Nanobody variants against a pentapeptide repeat protein

The target is a pentapeptide repeat-containing protein from Aurantimonadaceae, and the sequence used may be a single domain of it.

Target sequence: MNFNVRPLAEARPPHEFDFEGAVLRTLDFTGINFTSANLKRTDARKTIFARVNFRNADLTGADLRGADLTGARNLTIEQLQSAVIDETTRLPDYIDRSKLTLAAAG

The site is a run of loops near its N-terminus, where hydrophobic and acidic side chains are interspersed. The binder is a nanobody (VHH), numbered sequentially along its chain.

Starting sequence: QVKLEESGGGSVQAGGSLRLSCAASGHISSEFFMGWFRQVPGKEREGVARIVSKQDYIWYADSVRDRFTISQDNAKNTVYLQMNSLKLEDTAIYYCTLIDFGRGSGKVLQQVWGQGTQVTVSS

Predicted structure:
């Protein structure tokens, strides 16, 4: 029997979180897979995103001041530039801070 | 008013197994995630394993991958952590936690924590 089998990834799509505009302050999301998550305009100040997977996540306008992104995976300069970050935002080691434009200097 | 109660902790020899349980009570939406963190006193809490309701998504810390298994009994709103091949470094207080996110857009989310259960691994 030969039939059109959908790829396994489509049968088990990545979980998509829709947090647009949510207040996430101080929550601990360590290790969560936020692939394709909608994090637009979240208040994520001091939120713990340690080791979170940000592949294709939309961080536009997210407030990440004081957030902990240490060990975050698949985080890009473009994503960070779209968000609000400052000198208190902790970034993974592979992010070159000199390539970022901070929203405001303290 | 969600409450979490952990059980199943205790002492075990290295190489042994334990099974932790976390029962959630109170009103919870159909969309939440539960998980386990652990903490050695004086150190930062670290995530161990997490599951989204209905087992759509499971995550493990690298240090426990292939040794620990998280699962869920939907009928009882209970999450389990089967811990096999335990090592000395697994000794910690294990905390269950829950975030109810429903449709999280525009909401103030909160995280609920259990009181903790001690796991002690000895050689």
């Amino acid at each position: 029997m030969n039939f059109n089998v959908r790829p396994l990834a489509e049968a088990r799509p990545p979980h998509e979180f829709d947090f647009e505009g949510a207040v996430l302050r101080t929550l601990d999301f360590t290790g969560i897979n936020f692939t394709s998550a909608n994090l637009k305009r979240t208040d994520a100040r001091k939120t713990i995103f340690a080791r979170v997977n940000f592949r294709n996540a939309d961080l536009t306008g997210a407030d990440l001041r004081g957030a902990d992104l240490t060990g975050a995976r698949n985080l890009t300069i473009e994503q960070l530039q779209s968000a609000v970050i400052d000198e208190t935002t902790r970034l993974p080691d592979y992010i070159d801070r000199s390539k970022l434009t901070l929203a405001a200097a303290g | 008013q969600v409450k979490l109660e952990e059980s199943g902790g205790g002492s075990v020899q290295a190489g042994g197994s334990l099974r932790l349980s976390c029962a959630a009570s109170g009103h919870i939406s159909s969309e939440f995630f539960m998980g386990w963190f652990r903490q050695v006193p004086g150190k930062e809490r670290e995530g161990v394993a997490r599951i989204v309701s209905k087992q759509d998504y499971i995550w493990y810390a690298d240090s426990v991958r292939d040794r620990f298994t998280i699962s869920q009994d939907n009928a009882k709103n209970t999450v389990y952590l089967q811990m096999n091949s335990l090592k000395l470094e697994d000794t910690a207080i294990y905390y269950c936690t829950l975030i109810d996110f429903g449709r999280g857009s525009g909401k103030v989310l909160q995280q609920v924590w259990g009181q903790g259960t001690q796991v002690t691994v000895s050689s």

Structures and outcomes are all computed, so every statement about binding is a prediction from a modelled interface. Initially, the binder's CDR3 lies along the target from H15 to F29, while CDR2 meets the target's D28, G31 and I32. Each variant is made from, and compared with, the reference, meaning the best design so far. All substitutions are in the binder.

1. Seemingly, the V108→N variant in CDR3 has higher predicted affinity than the starting design. Both side chains rest against the target's V23, but the pose shifts: the binder's F33 reaches the target's F19, and framework E44 forms a salt bridge with the target's R90. The benefit may come from this repositioning. N108 is carried forward.

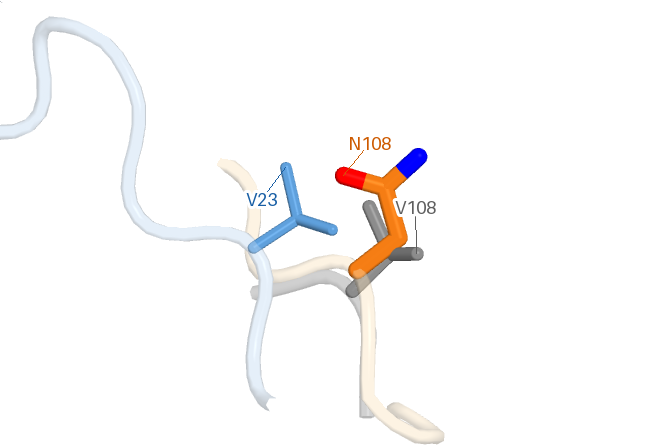
V108→N beside the target's V23, with the old side chain gray, the new one orange and target residues blue. Only one of the repeated predictions is pictured each time, with dashes for its possible hydrogen bonds; the text counts only contacts that most of the models share.

2. Should S105→R be adopted in CDR3, the target is predicted to be held more tightly. Serine has no stable contact in the reference. Arginine forms salt bridges with the target's D18 and E20 and a backbone hydrogen bond with D18, while the neighbouring G106 bonds to the backbone of E20. A long, positive side chain plausibly suits this acidic patch. R105 is kept.

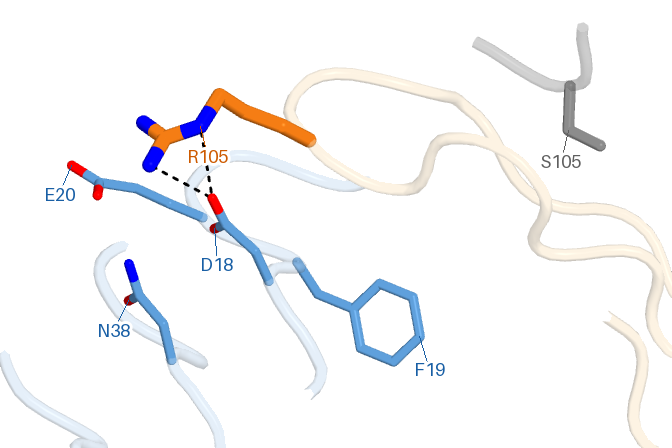
S105→R near the target's D18, F19 and E20, with the old binder laid onto the new pose.

3. It would seem that E31→I in CDR1, with I99→L and Q110→S in CDR3, leaves predicted affinity far lower. I31 sits more firmly against the target's H15, but position 99 keeps only the target's F29, and position 110 loses its faint contact with L27. The pose shifts, and the binder's F33 parts from the target's F17, F19 and F29. That loss may matter, but no single substitution can be blamed. The reference stands.

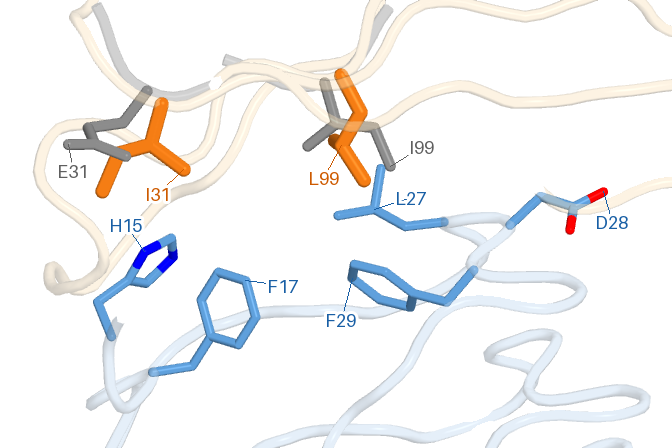
I99→L and E31→I among the target's H15, F17, L27 and F29.

4. The variant combining V52→N in CDR2 with I99→L and Q110→S appears to have higher predicted affinity. N52 gives up valine's contact with the target's H15, L99 retains F29 but not L27, and S110 still grazes L27. In the shifted pose, the binder's Y57 reaches the target's A9 and its L109 reaches F29, although the binder's F33 loses some aromatic contacts. Credit cannot be divided, but the pair shared with variant 3 is evidently acceptable in this setting. All three are carried forward.

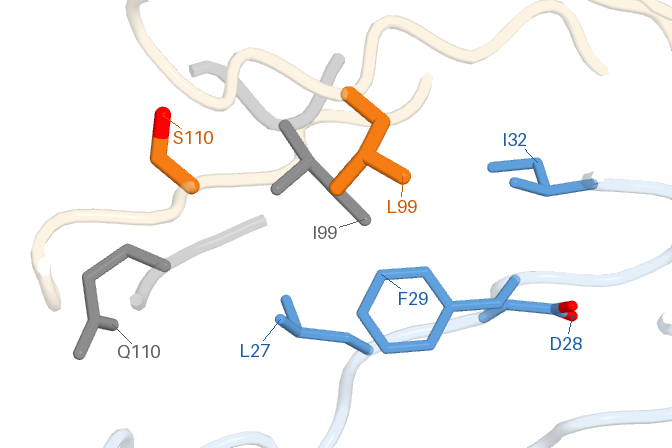
I99→L and Q110→S near the target's L27, D28, F29 and I32.

5. Should S110→G be adopted, the modelled hold on the target is far weaker. A marginal contact with the target's L27 disappears, as does one between the binder's W59 and the target's R51. These hardly explain so large a drop; glycine may make CDR3 too flexible. S110 stays.

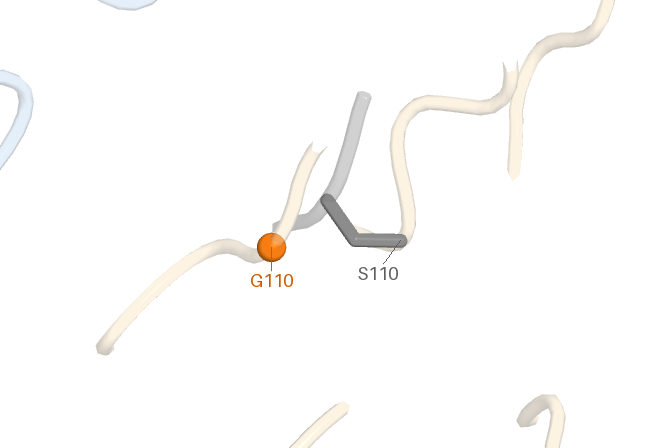
S110→G, with no target residue close enough to be drawn.

6. It would seem that Y57→L in CDR2 leaves computed affinity far lower. Tyrosine lies against the target's A9, I32 and N33 and hydrogen-bonds to the backbone of G31 and N33. Leucine only brushes N33, presumably because it lacks both the broad ring and the hydroxyl. Y57 stays.

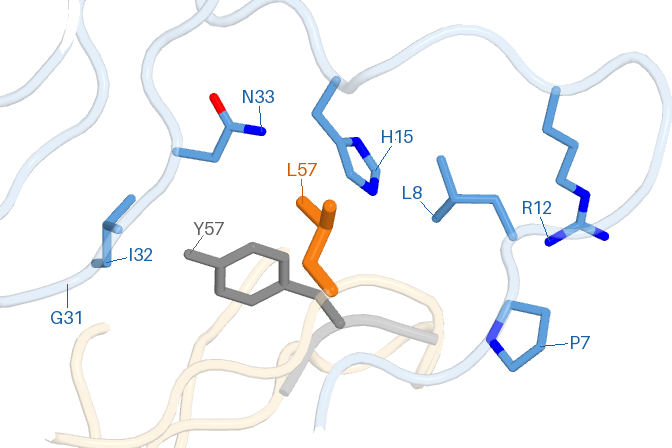
Y57→L near the target's G31, I32 and N33.

7. Seemingly, the D56→G variant in CDR2 has far lower predicted affinity than the reference. Aspartate forms a salt bridge with the target's R12, whereas with glycine the complex cannot be placed reliably. Loss of the charge pair or a looser loop could be responsible. D56 stays.

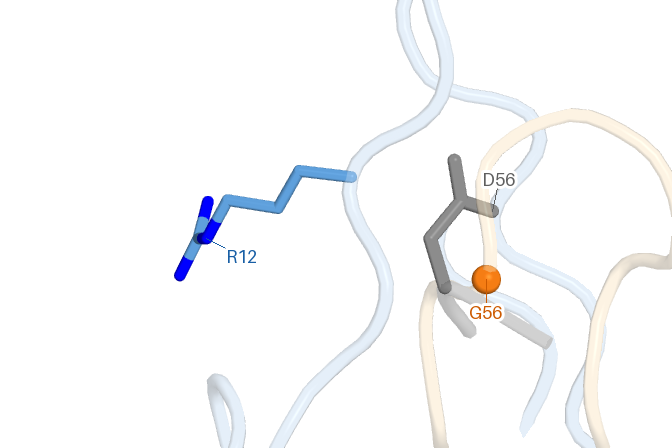
D56→G beside the target's R12.

8. Should L99→I, G104→D and L109→G be adopted together in CDR3, the target is expected to be held far more weakly. I99 still meets the target's F29, but D104 loses glycine's backbone hydrogen bond with D18 and brings negative charge toward an acidic stretch. G109 cannot cover the target's F19, L24, L27 and F29 as leucine does, and the pose shifts. Either loss could account for the result. None is kept.

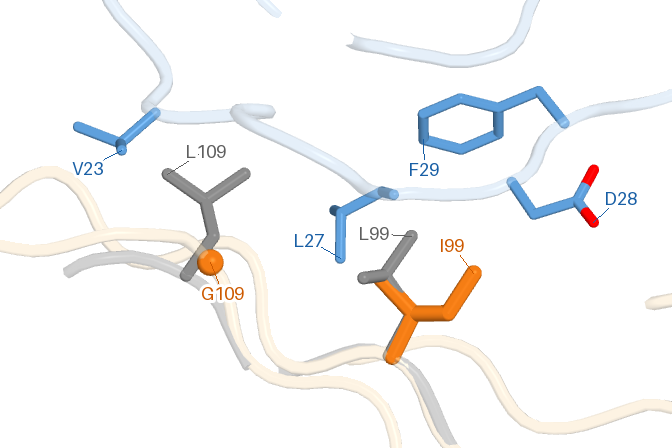
L109→G and L99→I near the target's V23, L27 and F29, with the old binder laid onto the new pose.

9. It would seem that F33→V in CDR1, Q55→L in CDR2 and L99→I together leave predicted affinity far lower. Positions 33 and 99 keep their target partners, I32 and F29, and L55 gains P14. However, the pose shifts, breaking the binder's E44 salt bridge and separating its L109 from the target's L27. The cause is not isolated, and the reference is unchanged.

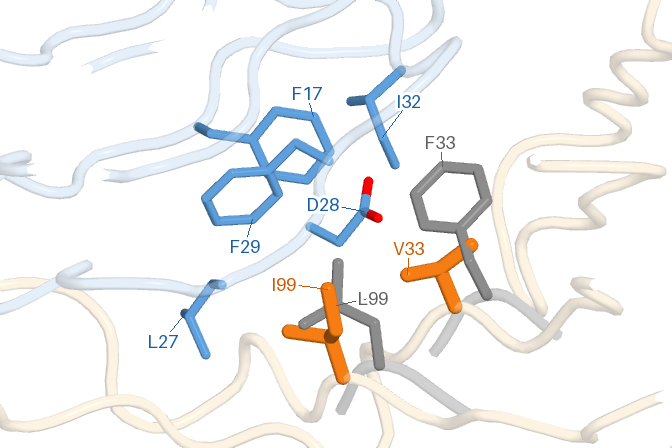
L99→I and F33→V near the target's F17, F29 and I32.

10. The F33→A variant appears to have about the same predicted affinity as the reference. Alanine scarcely reaches the target's I32, but the binder's L99 and F101 now contact it, perhaps compensating. The large ring at position 33 thus seems dispensable in this pose. With no clear gain, F33 stays.

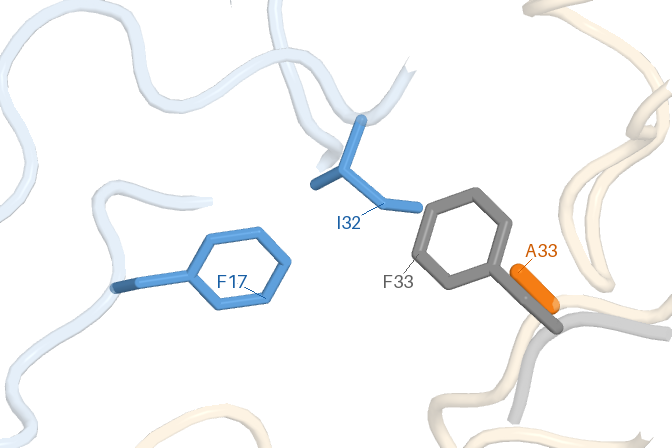
F33→A beside the target's F17 and I32.

11. Should L109→F be adopted, the target is predicted to be held far more weakly. Phenylalanine meets the same target residues as leucine: F19, L24, L27 and F29. Yet the pose shifts, and the binder's Y57 and W113 lose the target's A9 and D28, respectively. The ring may be too bulky to sit here without displacing the binder. L109 stays.

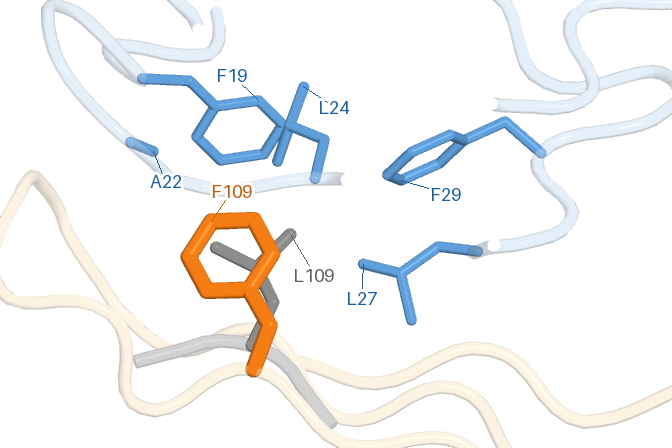
L109→F among the target's F19, L24, L27 and F29.

12. It would seem that I51→V in CDR2, with K107→R and L109→Y in CDR3, leaves modelled affinity far lower. Position 51 has no lasting target contact either way. R107 loses lysine's contacts with the target's G21 and A22, while Y109 gains A22 but leaves L27 and F29. This fits a poor tolerance for rings at 109, although the other substitutions may contribute. None is kept.

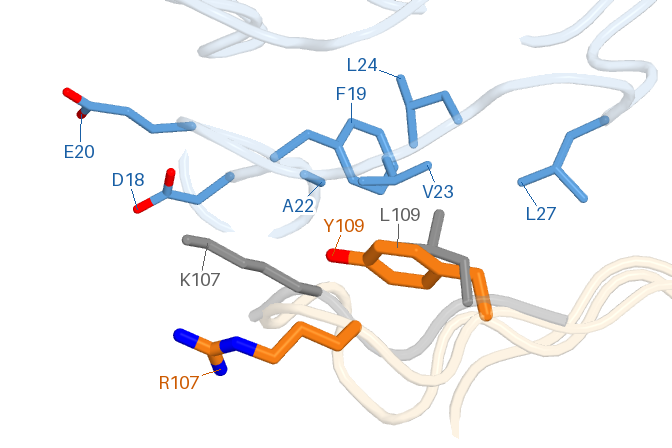
L109→Y and K107→R near the target's F19, A22, L24 and L27.

13. Seemingly, the Y57→F variant has lower predicted affinity, though the drop is smaller than with leucine. The ring still lies against the target's I32 and N33, but the A9 contact and the hydrogen bonds to the target's backbone are gone. Together with variant 6, this suggests that both ring and hydroxyl contribute. Y57 stays.

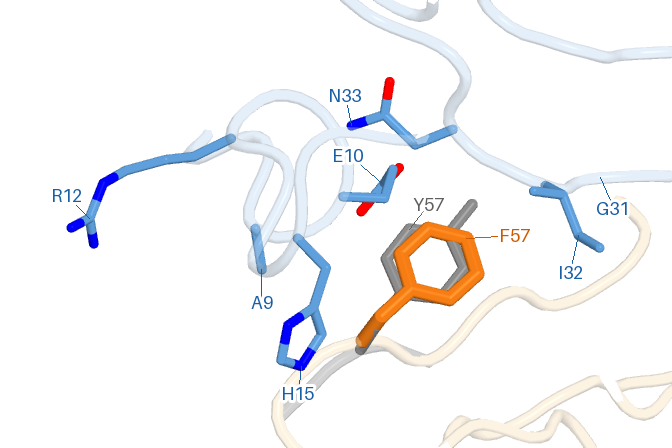
Y57→F near the target's A9, G31, I32 and N33.

14. Should E31→I be adopted alone, the target is expected to be held more tightly. Glutamate has no consistent contact, and isoleucine only skims the target's F17. The binder's L99 gains the target's I32 and its F101 gains F29 and I32, while its Y57 loses some contacts. Variant 10 shows similar changes without a gain, so removing a negative charge near an acidic surface may be what helps. The contrast with variant 3 suggests that context matters. I31 is carried forward.

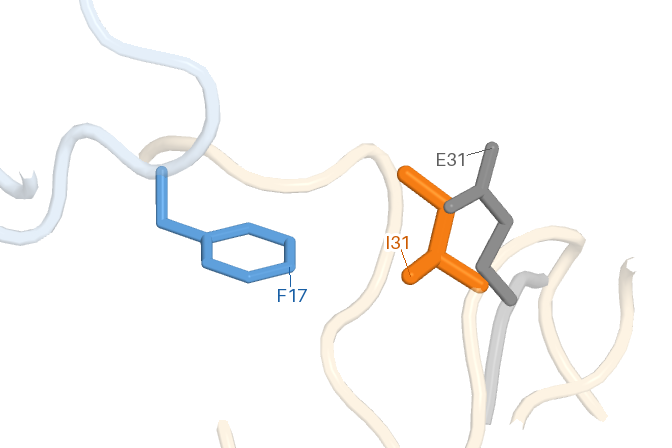
E31→I beside the target's F17.

15. It would seem that L109→V leaves predicted affinity about where it was. Valine keeps leucine's contacts with the target's F19, L24, L27 and F29, so a somewhat smaller branched side chain apparently suffices. L109 stays.

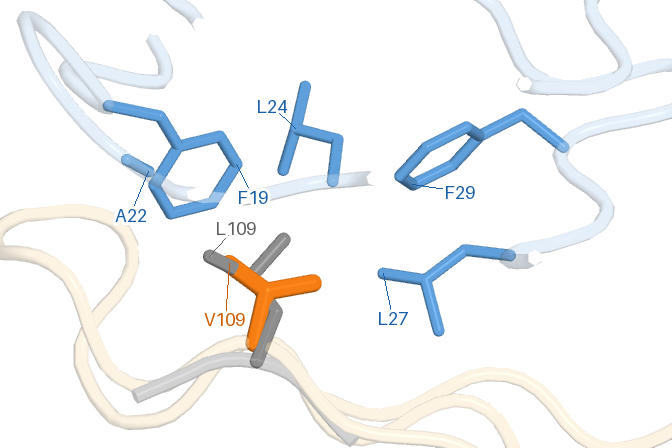
L109→V among the target's F19, L24, L27 and F29.

16. The variant combining F33→L in CDR1 with F101→Y and R105→E in CDR3 appears to have far lower predicted affinity. In the reference, F33 meets the target's I32, F101 nestles among F17, F19, F29, I32 and F34, and R105 rests against D18. The variant yields no dependable model of the complex. A hydroxyl in the hydrophobic cluster and a glutamate beside D18 are both plausible causes, but neither is tested alone. None is kept.

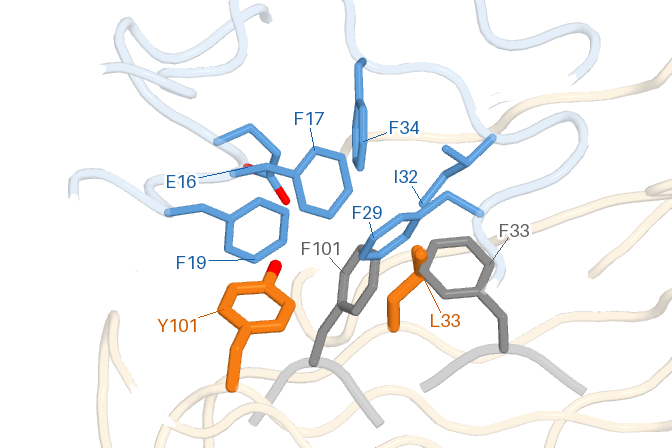
F101→Y and F33→L among the target's F17, F19, F29, I32 and F34.

The best design is variant 14, which carries E31→I, V52→N, I99→L, S105→R, V108→N and Q110→S. Its interface is modelled with confidence, and its predicted binding is far better than the starting design's.

Final sequence: QVKLEESGGGSVQAGGSLRLSCAASGHISSIFFMGWFRQVPGKEREGVARINSKQDYIWYADSVRDRFTISQDNAKNTVYLQMNSLKLEDTAIYYCTLLDFGRGRGKNLSQVWGQGTQVTVSS

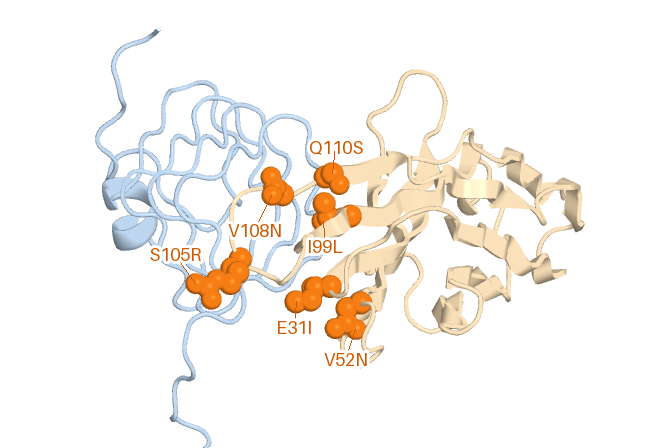
The final complex, with the target pale blue, the binder pale orange and side chains that differ from the start as orange spheres.

The predictions favor a binder that covers the target's hydrophobic patch, centred on F19, F29 and I32, with CDR3 residues L99, F101 and L109. Position 109 suits leucine or valine, whereas every variant with a ring or glycine there fares far worse. At the acidic edge, the models prefer arginine to serine at binder position 105, with G104 and G106 bonding to the backbone of the target's D18. In CDR2 they favor tyrosine at 57, hydrogen-bonded to the target's G31, and aspartate at 56, although its salt bridge is not evident in the final model. The binder's F37, R45, R50, W59, Q111 and W113 surround the target's D28 to G31, but their importance is untested.

Away from the main contacts, the predictions favor isoleucine over glutamate at binder position 31 in the final setting, and asparagine over valine at 108, while the ring at 33 looks optional. They argue against glycine at 56 or 110 and, less certainly, against new negative charge near the target's D18 and E20.